Client: The target is a DJ-1/PfpI family protein from Campylobacterales.

Target sequence: MARVCVPLAKGFEEIEAVSLIDVMRRGGIDVVVAGVNEELVTGANGITLKADTDIKYVIADDLDMIVLPGGWDGTYALAENPTVQQLLKEMQAKEKIVGAICAAP

Starting minibinder: SLHLFAFEADSGQAIELPGKNGSVVLILINAEADVDAQLDAAERYLRRAARRSGRLLILLIYRGSDRQEVRVYEDVTLDEVDDVIDDFRRRVHR

A model of the two together, with the target as the first chain:
């Protein structure tokens, strides 16, 4: 069974994030929602989600894929976070899948 | 490095994962490019995926400047792929 991390930072796009999580779970995929230093993560439109864990506890060896949801502020916050950067680097080094939904170039 | 992608008409790539009842396919249609070309390419991709797995769980996302469409299509077989794309195309163009 595939295991996928969906990291969330303040400013994430709720429709994209929830849709990714919901559909993957319906398909029987083990989805871990990881907050960035927050257990309760508020999206760009004011909806707050409770993460399953914090990104600092996510281990690349445990994952098949990491999928970044859209949202300008949320994506920017993820890209600047050193823990997220290290996890992405480890995923690539282990030849695991890194995907993203992008709102713009 | 981080790889960012949306479904591109030329590449025919999507995020596809093995699910419990067939593949899970995630597709973003980019409003800033030729939408109908992307949908045509998505249809070709989905047909290949349905041949491989028999059934698909599909998430289709369209994000335009003023609105978006998000649709989930469950238990999609090869014979139903054209109906799925036709339905989504109508919603995107309404």
């Amino acid at each position: 069974m595939a295991r996928v991390c969906v990291p969330l930072a303040k400013g994430f796009e709720e429709i994209e994030a929830v849709s990714l999580i919901d559909v993957m779970r319906r398909g029987g995929i083990d989805v871990v929602v990881a907050g960035v230093n927050e257990e309760l993560v508020t999206g760009a439109n004011g909806i707050t989600l409770k993460a399953d864990t914090d990104i600092k506890y996510v281990i690349a060896d445990d994952l098949d894929m990491i999928v970044l949801p859209g949202g300008w502020d949320g994506t920017y916050a993820l890209a600047e976070n050193p823990t997220v950067q290290q996890l992405l680097k480890e995923m690539q080094a282990k030849e695991k899948i890194v995907g993203a939904i992008c709102a713009a170039p | 490095s981080l790889h960012l992608f949306a479904f591109e008409a030329d590449s025919g790539q999507a995020i596809e994962l093995p699910g419990k009842n067939g593949s899970v396919v995630l597709i973003l249609i980019n409003a800033e490019a030729d939408v109908d070309a992307q949908l045509d390419a998505a249809e070709r991709y989905l047909r290949r995926a349905a041949r491989r797995s028999g059934r698909l769980l599909i998430l289709l996302i369209y994000r335009g400047s003023d609105r978006q469409e998000v649709r989930v299509y469950e238990d999609v077989t090869l014979d139903e792929v054209d109906d799925v794309i036709d339905d989504f195309r109508r919603r995107v163009h309404r």

None of these binders has been made or tested, so every structure and binding effect is a prediction.

What happens with L to W at position 59 and R to P at position 63?

Consultant: The predicted effect is negative. Both sit on the binder's third strand. W59 keeps leucine's contacts with S19, L20 and V23 on a target helix, but P63 loses arginine's salt bridge to target E16, its hydrogen bond to the C102 backbone and its contact with A103. The binder also shifts. Either edit could be responsible, and the starting design remains the parent.

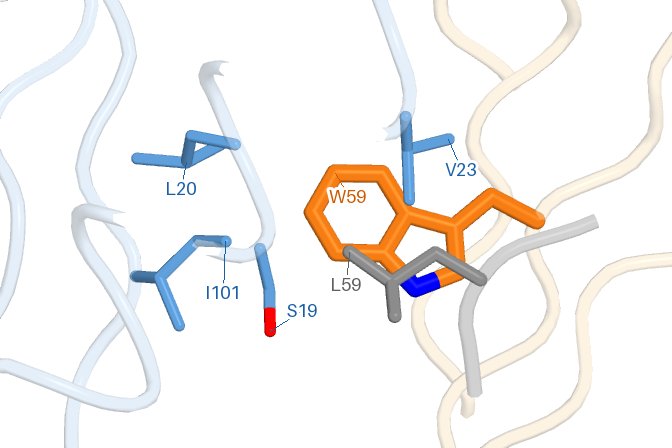
L to W at position 59 beside target S19, L20, V23 and I101, with the old side chain gray, the new one orange and target residues blue. Only one of the repeated predictions is pictured each time, with dashes for its possible hydrogen bonds; the description keeps to bonds found in a majority of the models.

Client: How about L to R at position 2 with L to D at position 57?

Consultant: That design has a strongly negative predicted effect. The binder's L2, in the opening loop, rests on target V98, while its L57, on the third strand, lies against target V23 and R26. R2 finds no stable partner, and D57 only grazes the helix. Swapping hydrophobic side chains for charged ones probably costs packing, and aspartate gains no salt bridge to R26 in return.

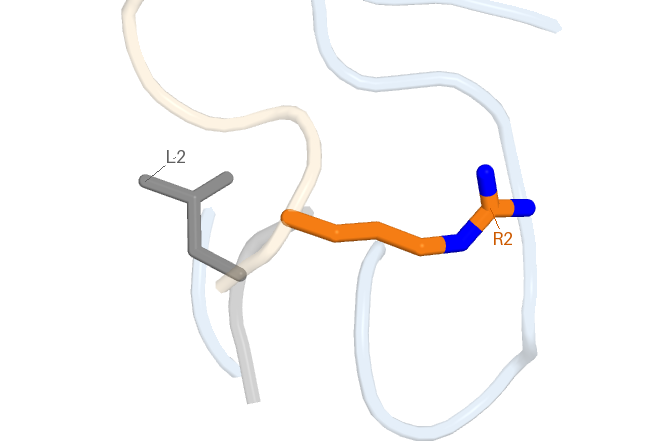
L to R at position 2, with the old binder overlaid on the new pose and no target residue near enough to draw.

Client: What does L to S at position 59 do alone?

Consultant: It comes out negative in the prediction. Serine keeps target V23 but no longer reaches S19 or L20. The binder shifts, gaining some contacts and losing others, including that of its L26 with target M24. A small polar side chain seems a poor cover for this largely hydrophobic helix face.

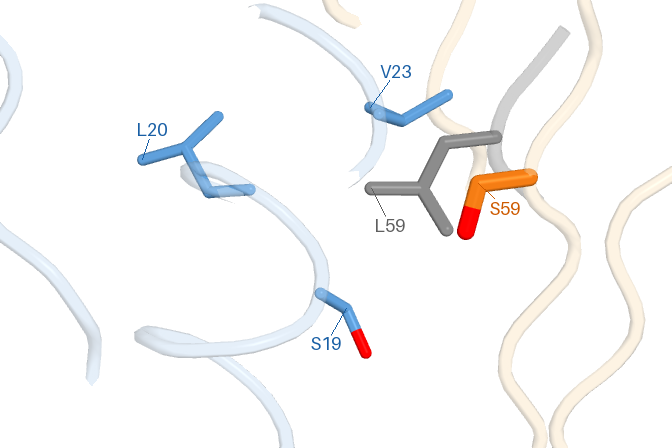
L to S at position 59, with target S19, L20 and V23.

Client: And L to Y at position 17 plus R to W at position 63?

Consultant: The predicted effect is large and negative. The parent's L17, on the first strand, fits against target I29 and M65, and its R63 pairs with target E16. This design cannot be placed reliably on the target, so its contacts are unknown. Crowding by either ring is only a possibility.

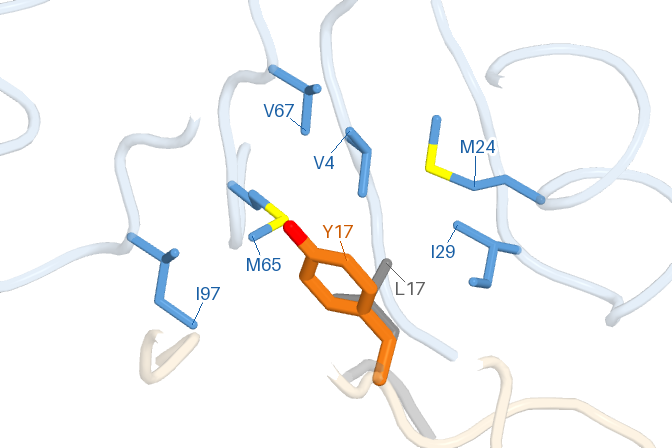
L to Y at position 17, overlaid on the parent's pose near target M24, I29 and M65.

Client: Suppose the edits are L to E at position 17 and P to K at position 18.

Consultant: The prediction is strongly negative, with no dependable binding arrangement. The binder's P18 only brushes target A2 and I29, whereas its L17 sits on hydrophobic I29 and M65. Burying a charge there would plausibly be costly, though the loss of proline may matter too.

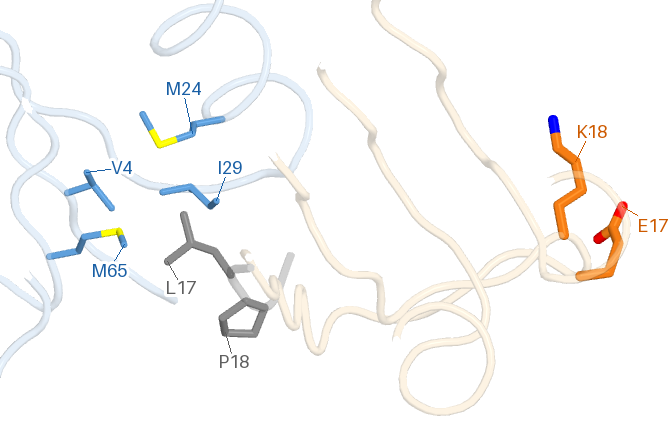
L to E at position 17 and P to K at position 18, overlaid on the parent's pose near target V4, M24, I29 and M65.

Client: What about L to V at position 59?

Consultant: Its predicted effect is sharply negative. Leucine spans target S19, L20 and V23, but with valine the binder's placement becomes uncertain. Valine is shorter and branches nearer the backbone, so shape may matter as well as hydrophobicity. The contacts don't explain why it fares worse than serine.

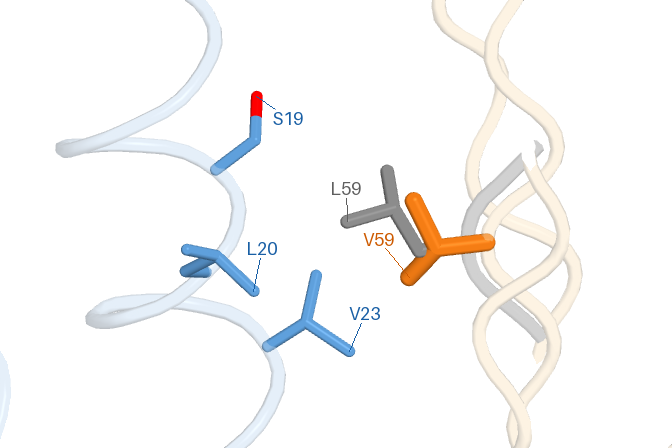
L to V at position 59, beside target S19, L20 and V23.

Client: How does R to K at position 63 fare?

Consultant: The predicted effect is positive, and this design becomes the parent. Lysine keeps the salt bridge to target E16 and also lies against that residue, while arginine's contacts with target C102 and A103 disappear. The slimmer side chain may simply fit this spot more easily.

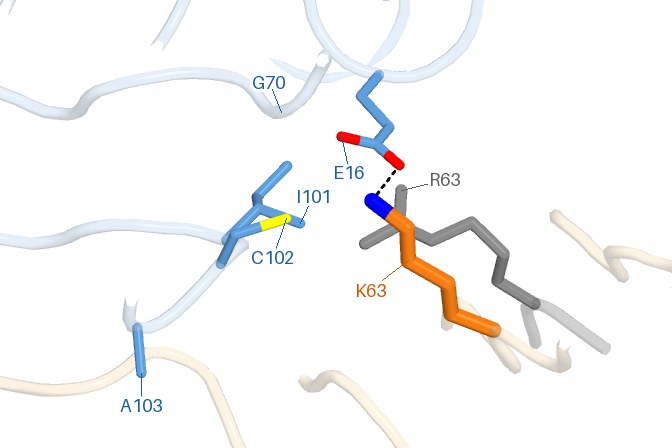
R to K at position 63, with target E16, I101, C102 and A103.

Client: With K63 in place, what does V to L at position 24 do?

Consultant: A strongly negative effect is predicted. Valine, on the binder's second strand, touches target G27 and I29 where the helix ends. Leucine meets target V23 and M24 instead, and the binder's L26 loses M24. The longer side chain appears to leave its own site and displace a neighbor.

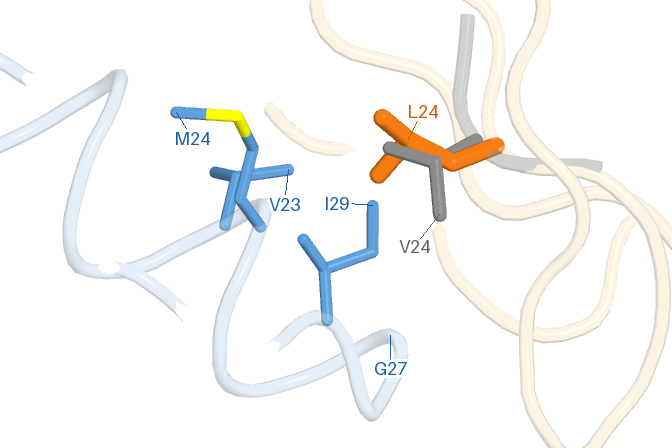
V to L at position 24, among target V23, M24, G27 and I29.

Client: And K to E at position 63?

Consultant: That is neutral in the prediction, so the parent keeps lysine. The salt bridge gives way to two negative charges close together, binder E63 and target E16. However, E63 touches target I101, and the binder's Q68 gains a hydrogen bond to E16. These may compensate, and the salt bridge looks dispensable.

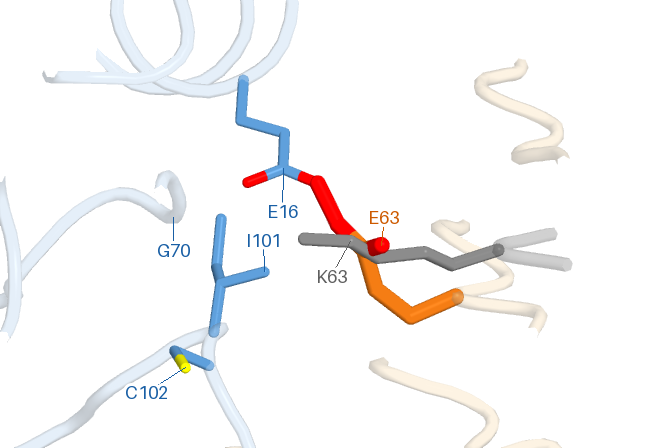
K to E at position 63, near target E16, G70, I101 and C102.

Client: What comes of S to V at position 1?

Consultant: The predicted effect is negative. At the binder's tip, serine skims target Q92 and K96, and valine skims only Q92. The binder's F5 gains a contact with target G99. Such small differences don't account for the result.

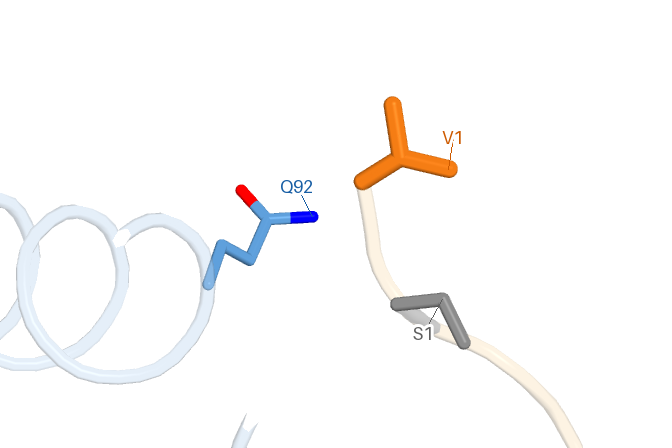
S to V at position 1 near target Q92, with the old binder overlaid on the new pose.

Client: Take L to Q at position 57 together with L to F at position 59.

Consultant: For that pair the prediction is strongly negative. The two leucines cover target S19, L20, V23 and R26, and without them no trustworthy complex emerges. Glutamine adds polarity and phenylalanine adds bulk, and either might spoil the fit along the helix.

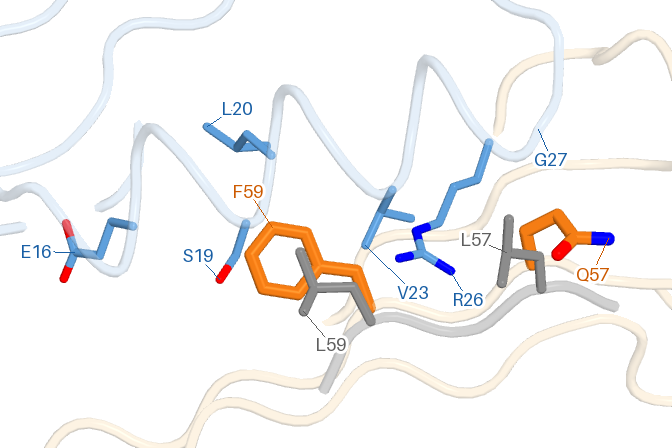
L to Q at position 57 and L to F at position 59, with target S19, L20, V23 and R26.

Client: What about K to A at position 20?

Consultant: The predicted effect is neutral, and the parent stays. This binder loop residue loses its contact with target G28 but keeps its hydrogen bond to G27. That bond joins backbone to backbone, which probably explains why the side chain can be trimmed.

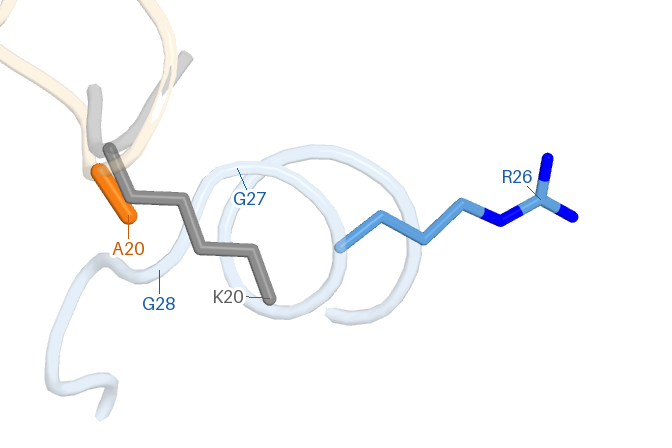
K to A at position 20, beside target R26, G27 and G28.

Client: How do I to V at position 15 and I to M at position 61 turn out?

Consultant: Together they have a positive predicted effect, and both join K63 in the new parent. On the first strand, V15 keeps target M65 and adds I97. On the third, isoleucine hardly reaches target I101, whereas M61 settles against both I101 and E16. Methionine's length and flexibility may close a gap, but neither edit can be credited alone.

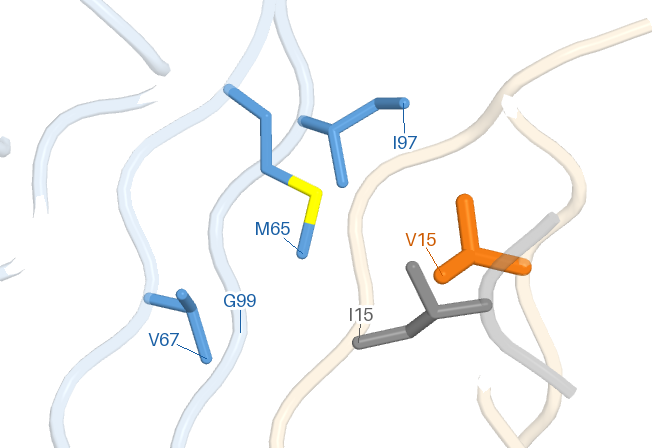
I to V at position 15, with target M65, V67, I97 and G99.

Client: From that parent, what does V to Y at position 15 give?

Consultant: A neutral predicted effect, so valine stays. Tyrosine retains target M65 and I97, adds G99 and hydrogen bonds to the A100 backbone. The binder shifts, and its L17 picks up target V4 and M24. There seems to be room for a ring here, but extra contacts need not improve predicted binding.

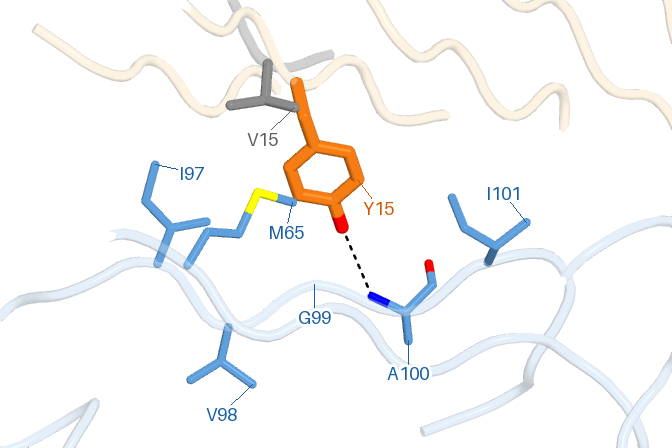
V to Y at position 15, near target M65, I97, G99 and A100.

Client: And E to A at position 74?

Consultant: The prediction is neutral, leaving the parent unchanged. Glutamate on the binder's fourth strand forms a salt bridge with target R26, while alanine has no lasting contact. Charge pairs must compete with water, which may be why this one contributes little.

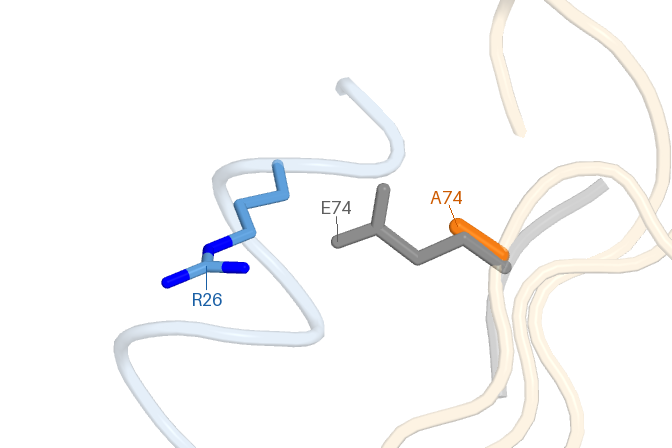
E to A at position 74, with target R26.

Client: What happens with P to W at position 18 and V to Y at position 24?

Consultant: The predicted effect is heavily negative. The parent's P18 rests on target A2, and its V24 on target G27 and I29. With two large rings in their place, the binding arrangement is uncertain. Lack of room at position 24 would agree with the leucine result, though tryptophan may contribute.

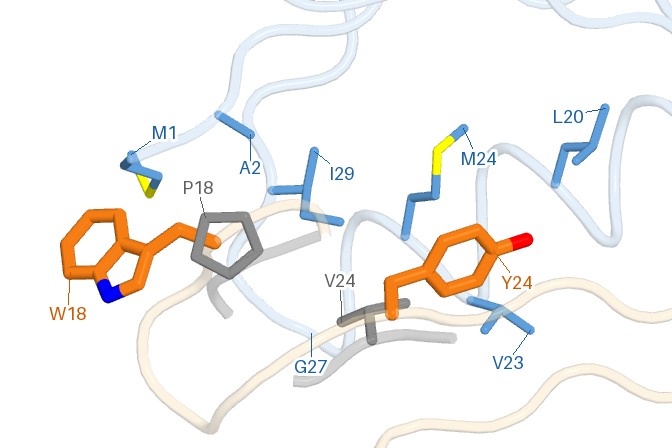
P to W at position 18 and V to Y at position 24, near target A2, M24, G27 and I29.

Client: How about L to R at position 4 with L to F at position 17?

Consultant: This design is strongly negative in the prediction. In the opening loop, L4 lies on target V98, but R4 merely grazes I97. F17 keeps target I29 and M65 and adds A2, V4 and M24, while the binder's P18 loses A2. The cost could come from the lost loop contact, the ring's bulk or both.

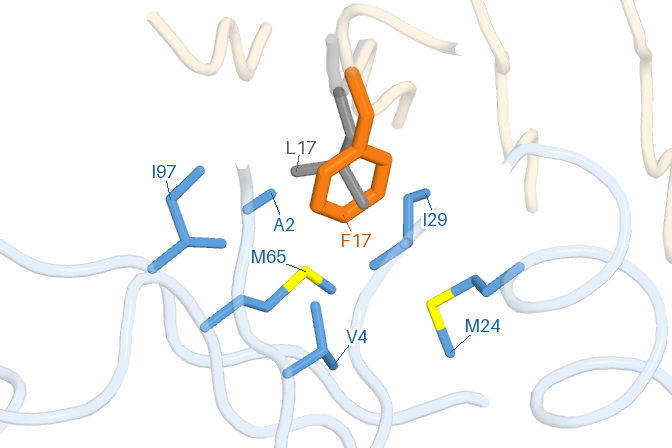
L to F at position 17, among target A2, V4, M24, I29 and M65.

Client: What of L to W at position 26 plus L to V at position 28?

Consultant: A large negative effect is predicted. Both are on the second strand. W26 leaves target M24 for L20, V67 and I101, and the shorter V28 loses leucine's contact with I101. The binder's V15 and P18 also lose target I97 and A2, respectively, so redistributing bulk here may disturb the neighboring strand.

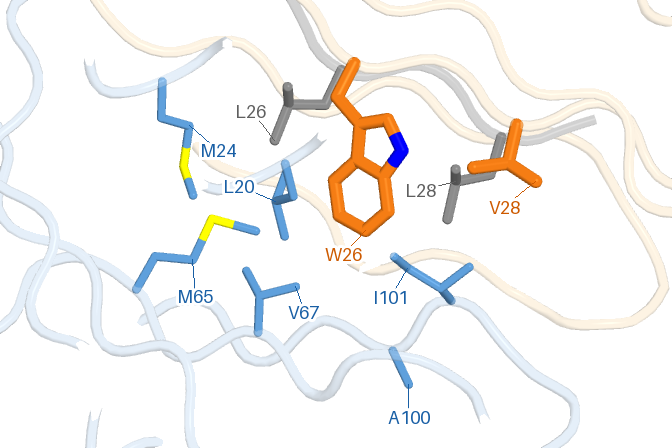
L to W at position 26 and L to V at position 28, with target L20, M24, V67 and I101.

Client: And F to I at position 7 with L to M at position 26?

Consultant: The predicted effect is negative. Neither residue at loop position 7 holds a target contact, and M26 meets target M24 as leucine does. The binder's opening loop gains contacts, including a backbone hydrogen bond from H3 to target A100, but its V15 loses target I97 and its L28 loses target I101. That trade may be unfavorable, though it can't be pinned on one edit.

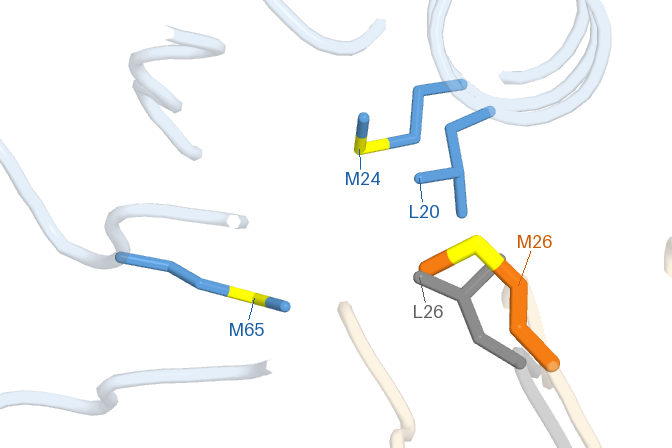
L to M at position 26, beside target L20, M24 and M65.

Client: Which design is best overall?

Consultant: The one carrying I to V at position 15, I to M at position 61 and R to K at position 63. Against the start, the predicted effect is strongly positive, and the interface is modelled with confidence.

Its sequence is: SLHLFAFEADSGQAVELPGKNGSVVLILINAEADVDAQLDAAERYLRRAARRSGRLLILLMYKGSDRQEVRVYEDVTLDEVDDVIDDFRRRVHR

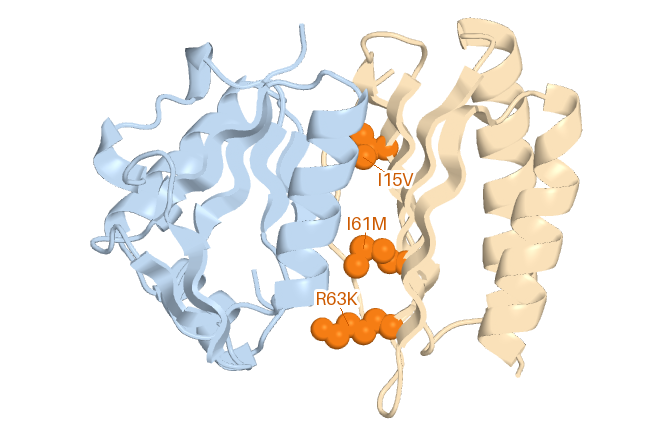
The whole final complex, with the target pale blue, the binder pale orange and side chains that differ from the start as orange spheres.

Client: So what does this target want from a binder?

Consultant: The predictions favor a sheet of medium-sized hydrophobic side chains fitted to the target's helix and nearby strands. On the binder, that means L57 and L59 over target S19, L20, V23 and R26, a compact V24 by target G27 and I29, and L17 against target I29 and M65. They also favor keeping the binder's L26 on target M24, its L28 on target I101, and the leucines of its opening loop. Valine at 15 and methionine at 61 are favored as a pair, though position 15 also accepts tyrosine.

Charge pairs seem to matter less. Lysine is preferred to arginine at binder position 63, yet glutamate does about as well as lysine, and positions 20 and 74 tolerate alanine. The predictions argue against shrinking L59 or enlarging V24 and, on the less certain evidence of paired edits, against charges or large rings at position 17, a large ring at 26 and polar residues at 57. They favor a matching shape over simply adding contacts.